Biochemist: The target is a bacterial DUF6036 domain-containing protein: MTYPTEIEVLRTVTERLEQGEIPYMLSGSMALSFYGRPRMTRDIDIVVELRSDDVDLLVGLFEKDFYIDADMVREAIACRGLFNTIHYDAVVKVDFIVRKDTPYRATEFARRKRVKIGTFDVWIVTPEDLVLSKLEWARASRSEIQIRDIKDLLDSLHGQIDMDYLRYWAKELAVDAFLEEILRERYSP

The starting minibinder is: SLEKKLVRIIKFVAKRNPDFAEEMKEELQEILRRYRGKEDDEEMLRELRAIIRKLLRNLNRKRRDY

This is the structural model for those sequences.
């Protein structure tokens, strides 16, 4: 028996969330691979809208082939945090991130797009919001890999990025100086 | 079985944190000894799930982009 790939696990997760009518958005490294350069990842990051009365439904959707803990789910909903699951056979970690109740995160989630990954459709973060999330994550470390990811993402979307949107929210998130530094390095008007 | 699934996860963690994986393997072995002949015991399954929770937290990458 062959074990499922990361893409097959993604399909399983997204189809079950849709069956349960749980709104979601693919983000993180797998979303980066979709828009930018492919990178190996054993982690799938899914932002979800969850209510406290969704716990039993969510656990029921996944418990047969994923480790999932109802108490961890309840805690994540209460704290607007995250809970971890793992697909037993594939040993693929799926992190479910409960959407935070801030103006930016609500805007980001509302903007999510329907795209085709291989043979199935998935809701995914917009490229602008992926850049913003990456800027937030990378602002302290400023690692060469993370900056390259941002540059590669900007390059791959070649004129398709809404720069007014990006700059507005970069300012609201206090990553505008970092963004402008990266843009200066790519070109100068 | 849950035991077999747990062994697979321990092996995966061992590639990144061998000392922690050995500690979890020792816990697994103690649980299996304590519950010998009681493979479907609810308390045993709960204890095995607790080891999985520890392993998952050890696999956790630092998340800062959300």
């Amino acid at each position: 028996m062959t074990y499922p790939t990361e893409i097959e696990v993604l399909r399983t997760v997204t189809e079950r969330l849709e069956q349960g009518e749980i709104p979601y958005m693919l983000s993180g490294s797998m979303a980066l691979s979709f828009y930018g350069r492919p990178r190996m990842t054993r982690d799938i990051d899914i932002v979800v809208e969850l209510r406290s009365d969704d716990v039993d439904l969510l656990v029921g959707l996944f418990e047969k082939d994923f480790y999932i803990d109802a108490d961890m789910v309840r805690e994540a909903i209460a704290c607007r945090g995250l809970f971890n699951t793992i697909h037993y056979d594939a040993v693929v970690k799926v992190d479910f991130i409960v959407r935070k109740d801030t103006p930016y995160r609500a805007t980001e989630f509302a903007r999510r797009k329907r795209v085709k990954i291989g043979t199935f459709d998935v809701w995914i973060v917009t490229p602008e919001d992926l850049v913003l999330s990456k800027l937030e994550w990378a602002r302290a470390s400023r690692s060469e890999i993370q900056i390259r990811d941002i540059k590669d993402l900007l390059d791959s979307l070649h004129g398709q990025i809404d720069m007014d949107y990006l700059r507005y929210w970069a300012k609201e998130l206090a990553v505008d100086a970092f963004l402008e530094e990266i843009l200066r390095e790519r070109y100068s008007p | 079985s849950l035991e077999k699934k747990l062994v697979r996860i321990i092996k995966f963690v061992a590639k990144r944190n061998p000392d922690f994986a050995e500690e979890m393997k020792e816990e697994l072995q103690e649980i299996l000894r304590r519950y010998r002949g009681k493979e479907d015991d609810e308390e045993m399954l709960r204890e095995l799930r607790a080891i999985i929770r520890k392993l998952l937290r050890n696999l956790n990458r630092k998340r800062r982009d959300y």

Structural biologist: Every structure here is computed, and every binding outcome is inferred from those models, not measured.

Biochemist: What does the first step, K5Y+K62M, do?

Structural biologist: It is predicted to bind worse. Binder Lys5, in helix 1, originally lies against target Tyr88, while Lys62, in helix 3, has no stable partner. The variant cannot be placed reliably, so the cause is unclear.

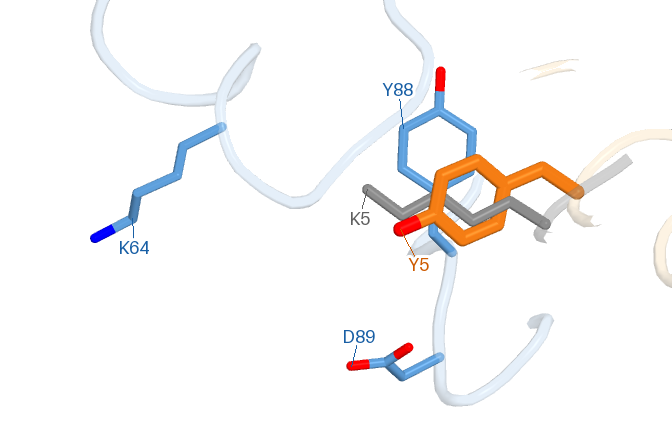
K5Y near target Lys64, Tyr88 and Asp89, with the old side chain gray, the new one orange and target residues blue. Throughout, dashed lines are the polar contacts of just the one model drawn; the text goes by what most predictions agree on, which may be fewer bonds.

Biochemist: And I52Y+R64M, again on the starting design?

Structural biologist: Predicted affinity decreases sharply. Binder Ile52, in helix 3, originally meets target Tyr67, and Arg64, in the tail, meets target Trp137. Tyrosine may be too bulky at 52, but the variant's placement is uncertain.

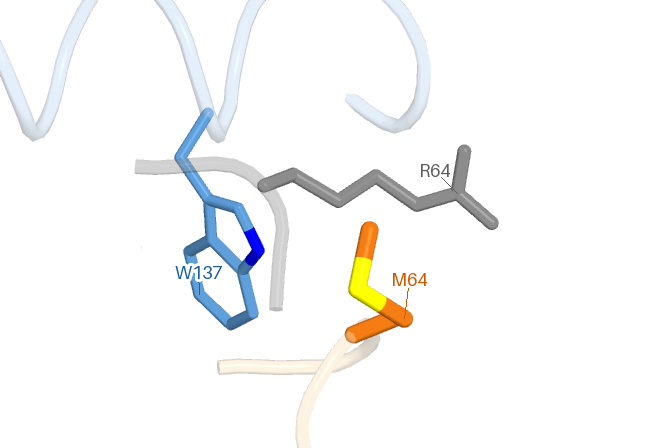
R64M near target Trp137, with the variant overlaid on the earlier pose.

Biochemist: How about I9L+L56F?

Structural biologist: It ranks far worse. In the starting binder, Ile9 touches target Ile86, and Leu56 sits among target Tyr67, Ile86 and Lys93. Both substitutions keep hydrophobicity but alter shape, so poor fit is plausible, though no dependable model shows it.

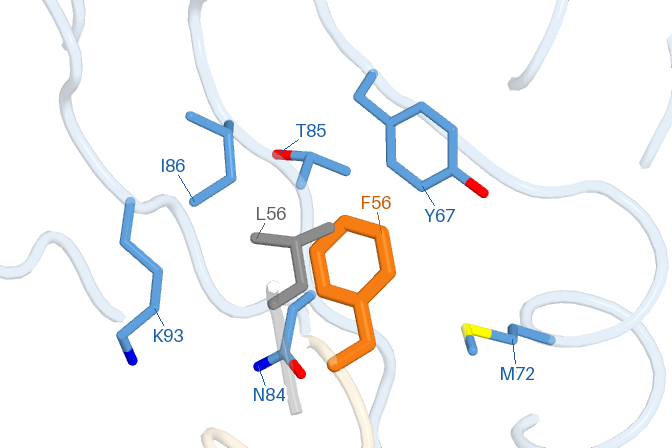
L56F among target Tyr67, Met72, Asn84, Thr85, Ile86 and Lys93.

Biochemist: What comes of L56M+R64E+Y66L?

Structural biologist: It is predicted to bind better and becomes the incumbent. The binder shifts, and its flexible Met56 keeps target Tyr67 and Ile86, trades Lys93 for Asn84 and Thr85, and makes a backbone hydrogen bond with Asn84. Binder Phe12 gains target Ile86, while the altered tail only grazes the target. No single substitution can be credited.

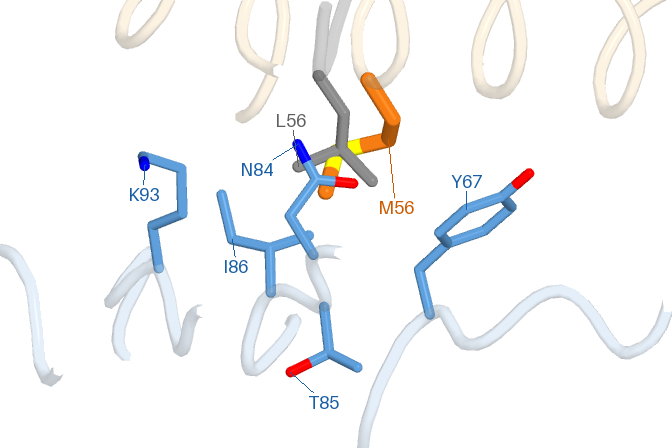
L56M among target Tyr67, Asn84, Thr85, Ile86 and Lys93.

Biochemist: Then K5H+M56L on that incumbent?

Structural biologist: That is predicted to diminish binding greatly. Binder His5 still touches target Tyr88, but Leu56 returns to its original contacts, losing the bond with target Asn84. The binder moves again, and its Phe12 leaves target Ile86. The pair may undo the favorable seating.

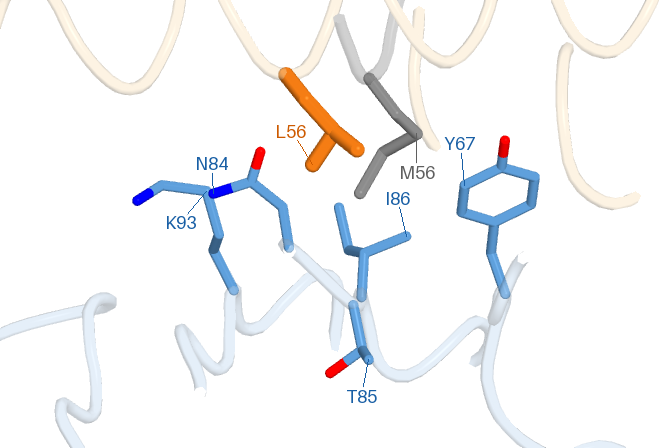
M56L among target Tyr67, Asn84, Thr85, Ile86 and Lys93.

Biochemist: What about K5I+F12Y, both in helix 1?

Structural biologist: Predicted affinity decreases. Binder Ile5 keeps target Tyr88. Tyr12 hydrogen-bonds to target Asp43 and reaches Arg42, but gives up Ile86. Binder Arg53 also loses a salt bridge with target Asp71. Perhaps the hydroxyl draws the ring away from the hydrophobic patch.

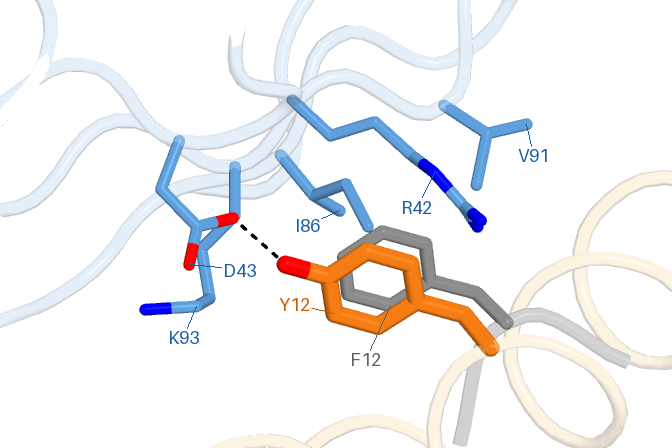
F12Y among target Arg42, Asp43, Ile86, Val91 and Lys93.

Biochemist: How does A14V+E64Q fare?

Structural biologist: It ranks far better, and both substitutions carry forward. Binder position 14 has no lasting target contact before or after, and position 64 loses its faint touch on target Trp137, so their contacts don't explain it. Elsewhere, binder Leu2, Ile9 and Met56 gain target Tyr88, Tyr67 and Met72, respectively. Removing a negative charge near target aspartates might help.

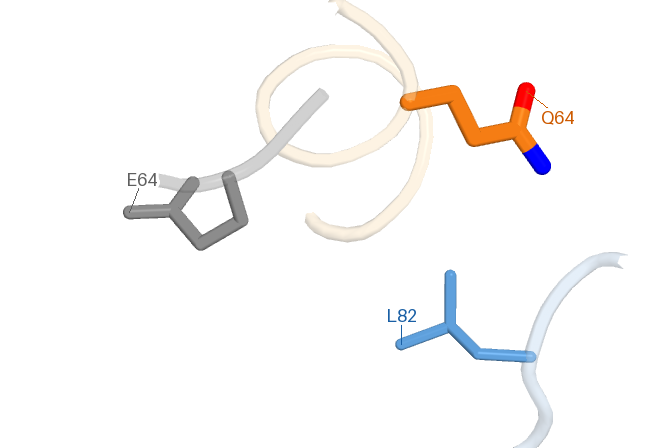
E64Q near target Leu82, with the old binder overlaid on the new pose.

Biochemist: And I9V+R16F+L66M?

Structural biologist: Predicted affinity is essentially unchanged, so the incumbent stays. Binder Val9 retains target Tyr67, Ile86 and Tyr88, and Met66 reaches target Trp137. Binder Phe16 rests against target Asp43 and Lys93, giving up arginine's salt bridge with the former but also its repulsion from the latter. Those effects may cancel.

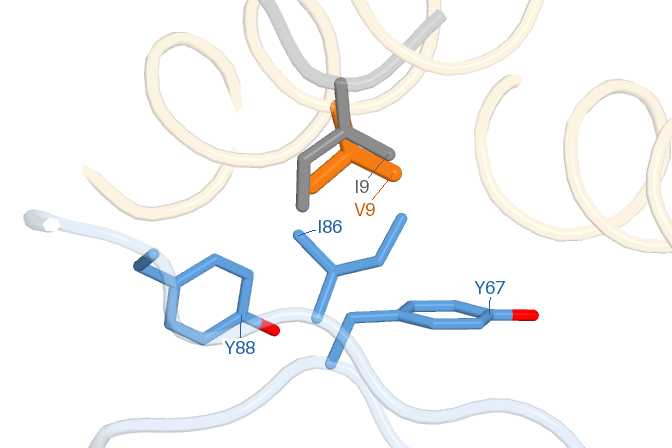
I9V beside target Tyr67, Ile86 and Tyr88.

Biochemist: What happens with R53Y+L59A+R63Q?

Structural biologist: This step is predicted to bind worse. Binder Tyr53 still touches target Met72 but cannot form arginine's salt bridge with Asp69. Gln63, in the tail, abandons bridges to target Asp45 and Asp95 for contact with Trp137. Binder position 59 has no regular partner either way. Lost charge pairing is the likely cost.

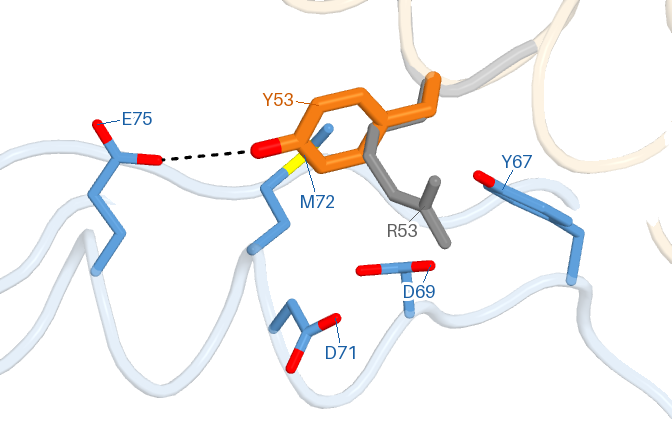
R53Y near target Tyr67, Asp69, Asp71, Met72 and Glu75.

Biochemist: And R16Q+R53Y+M56I?

Structural biologist: It ranks worse. The binder's bridges to target Asp43 and Asp69 disappear, and its branched Ile56 exchanges target Ile86 for Tyr67. Since losing Arg16 was tolerated earlier, binder Tyr53 is a suspect, though it is never tried alone.

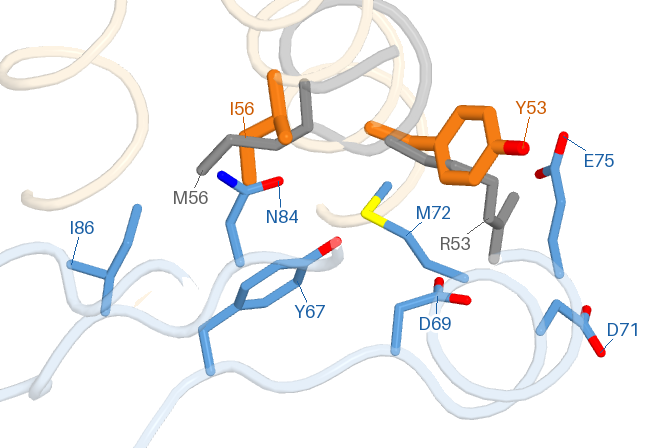
M56I and R53Y near target Tyr67, Asp69, Asp71, Met72, Glu75, Asn84 and Ile86.

Biochemist: What does L2M+M56L give?

Structural biologist: Predicted affinity increases, making this the incumbent. Binder Met2 stays on target Tyr88, while Leu56 keeps target Met72 and Asn84 and swaps Ile86 for Tyr67. Binder Arg49 gains contact with that tyrosine, including a backbone hydrogen bond. M56L also appeared in a much poorer variant, so its effect probably depends on the surrounding sequence and pose.

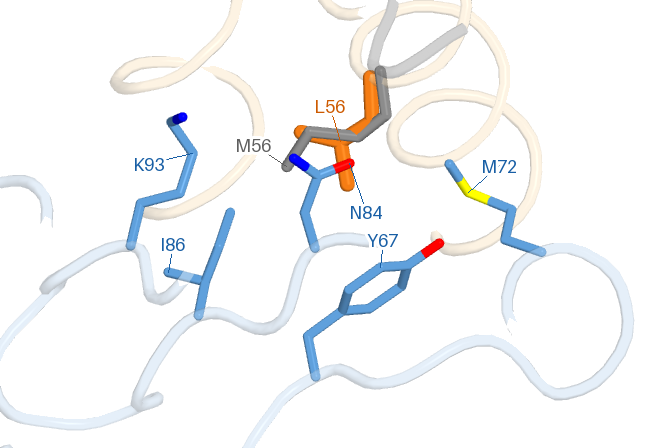
M56L among target Tyr67, Met72, Asn84, Ile86 and Lys93.

Biochemist: How about K5H+Q64M+L66Q?

Structural biologist: It ranks about the same and is not kept. Binder His5 preserves the contact with target Tyr88. In the previously unengaged tail, Met64 finds target Leu82 and Gln66 finds Trp137, while binder Arg49 loses its backbone bond with target Tyr67. Extra tail contacts bring no evident net gain.

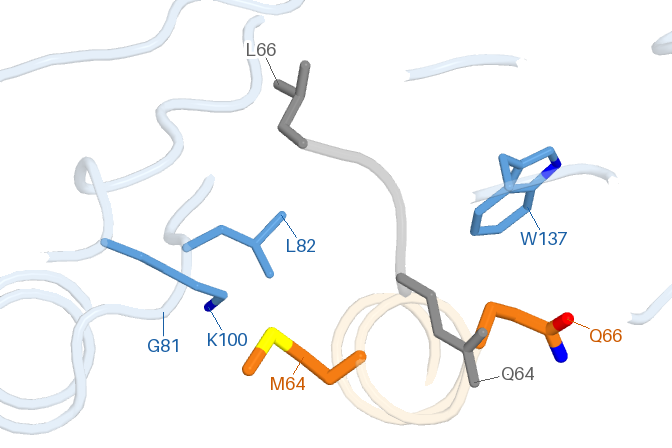
L66Q and Q64M near target Gly81, Leu82, Lys100 and Trp137, with the old binder overlaid on the new pose.

Biochemist: And R49H+I52F+R57Y, all in helix 3?

Structural biologist: They are predicted to diminish binding. Binder His49 still touches target Tyr67 but loses the hydrogen bonds with it and Tyr88. The larger Phe52 adds target Ile86, and Tyr57 replaces a salt bridge to target Glu75 with a hydrogen bond. Added ring contacts apparently fail to repay what the arginines provided.

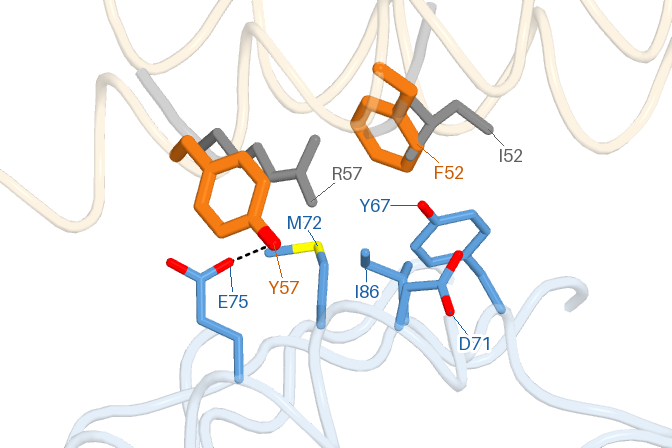
R57Y and I52F near target Tyr67, Asp71, Met72, Glu75 and Ile86.

Biochemist: What about K5H+R53K?

Structural biologist: Predicted binding holds level, and the incumbent remains. Binder His5 again meets target Tyr88. Lys53 loses arginine's backbone bond with target Tyr67, but keeps Met72 and the Asp69 bridge and adds another to Asp71. Positive charge seems to matter more here than which residue supplies it.

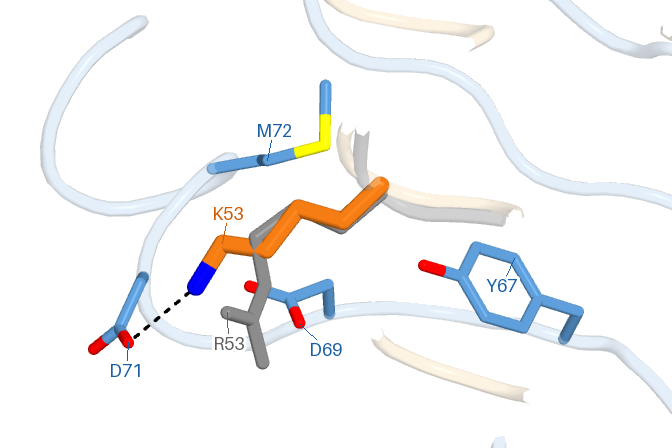
R53K near target Tyr67, Asp69, Asp71 and Met72.

Biochemist: And F12A+L56Q+R57Q?

Structural biologist: The variant is predicted to bind worse. Binder Ala12 keeps target Val91 but no longer reaches Ile86 or Lys93, and Gln57 loses the bridge to target Glu75. Binder Gln56 adds hydrogen bonds with target Asn84, evidently without making up for the missing ring and charge.

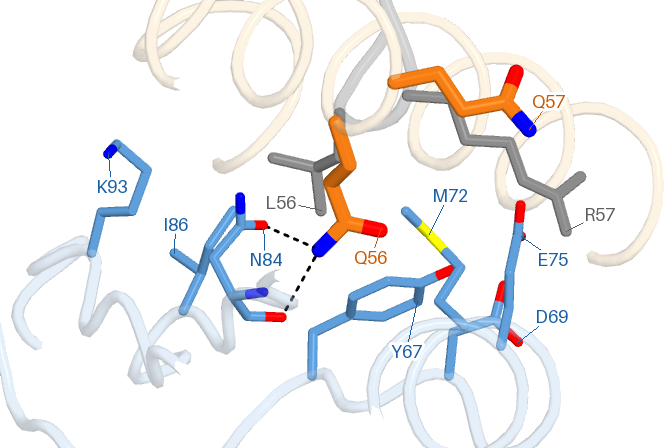
L56Q and R57Q near target Tyr67, Asp69, Met72, Glu75, Asn84, Ile86 and Lys93.

Biochemist: Which design ranks best overall?

Structural biologist: The one from the L2M+M56L step. It carries L2M+A14V+R64Q+Y66L relative to the start and is predicted to bind far better, with a confidently modelled interface: SMEKKLVRIIKFVVKRNPDFAEEMKEELQEILRRYRGKEDDEEMLRELRAIIRKLLRNLNRKRQDL

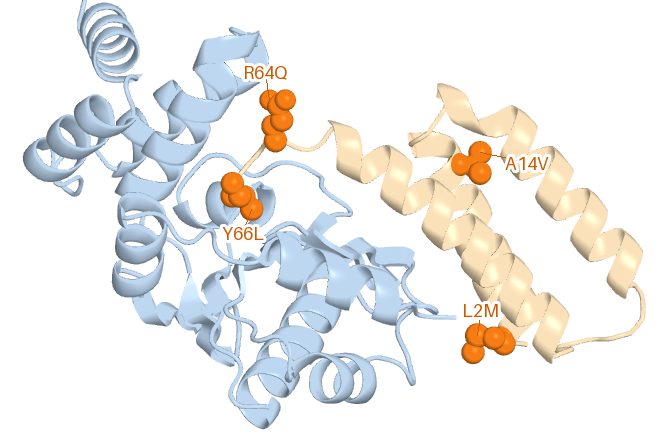
The final complex, with the target pale blue, the binder pale orange and side chains differing from the start as orange spheres.

Biochemist: So what does this target want from a binder?

Structural biologist: The predictions favor a hydrophobic center bordered by positive charge, though substitutions always came in groups, so individual preferences are inferences. In the binder's helix 1, Met2, Lys5 and Ile9 meet target Tyr88, and Phe12 covers target Ile86, Val91 and Lys93. Histidine at 5 and valine at 9 appear tolerable. In helix 3, Ile52 meets target Tyr67, position 56 suits leucine or methionine depending on context, and Asn60 hydrogen-bonds to target Asn84.

Around that center, the models favor binder Arg49 bonding to target Tyr67 and Tyr88, arginine or lysine at 53 for target Asp69, Arg57 for Glu75, and Arg63 for Asp45 and Asp95. They argue against neutralizing those positions, placing aromatic rings at 52 or 56, or replacing Phe12 with alanine or tyrosine.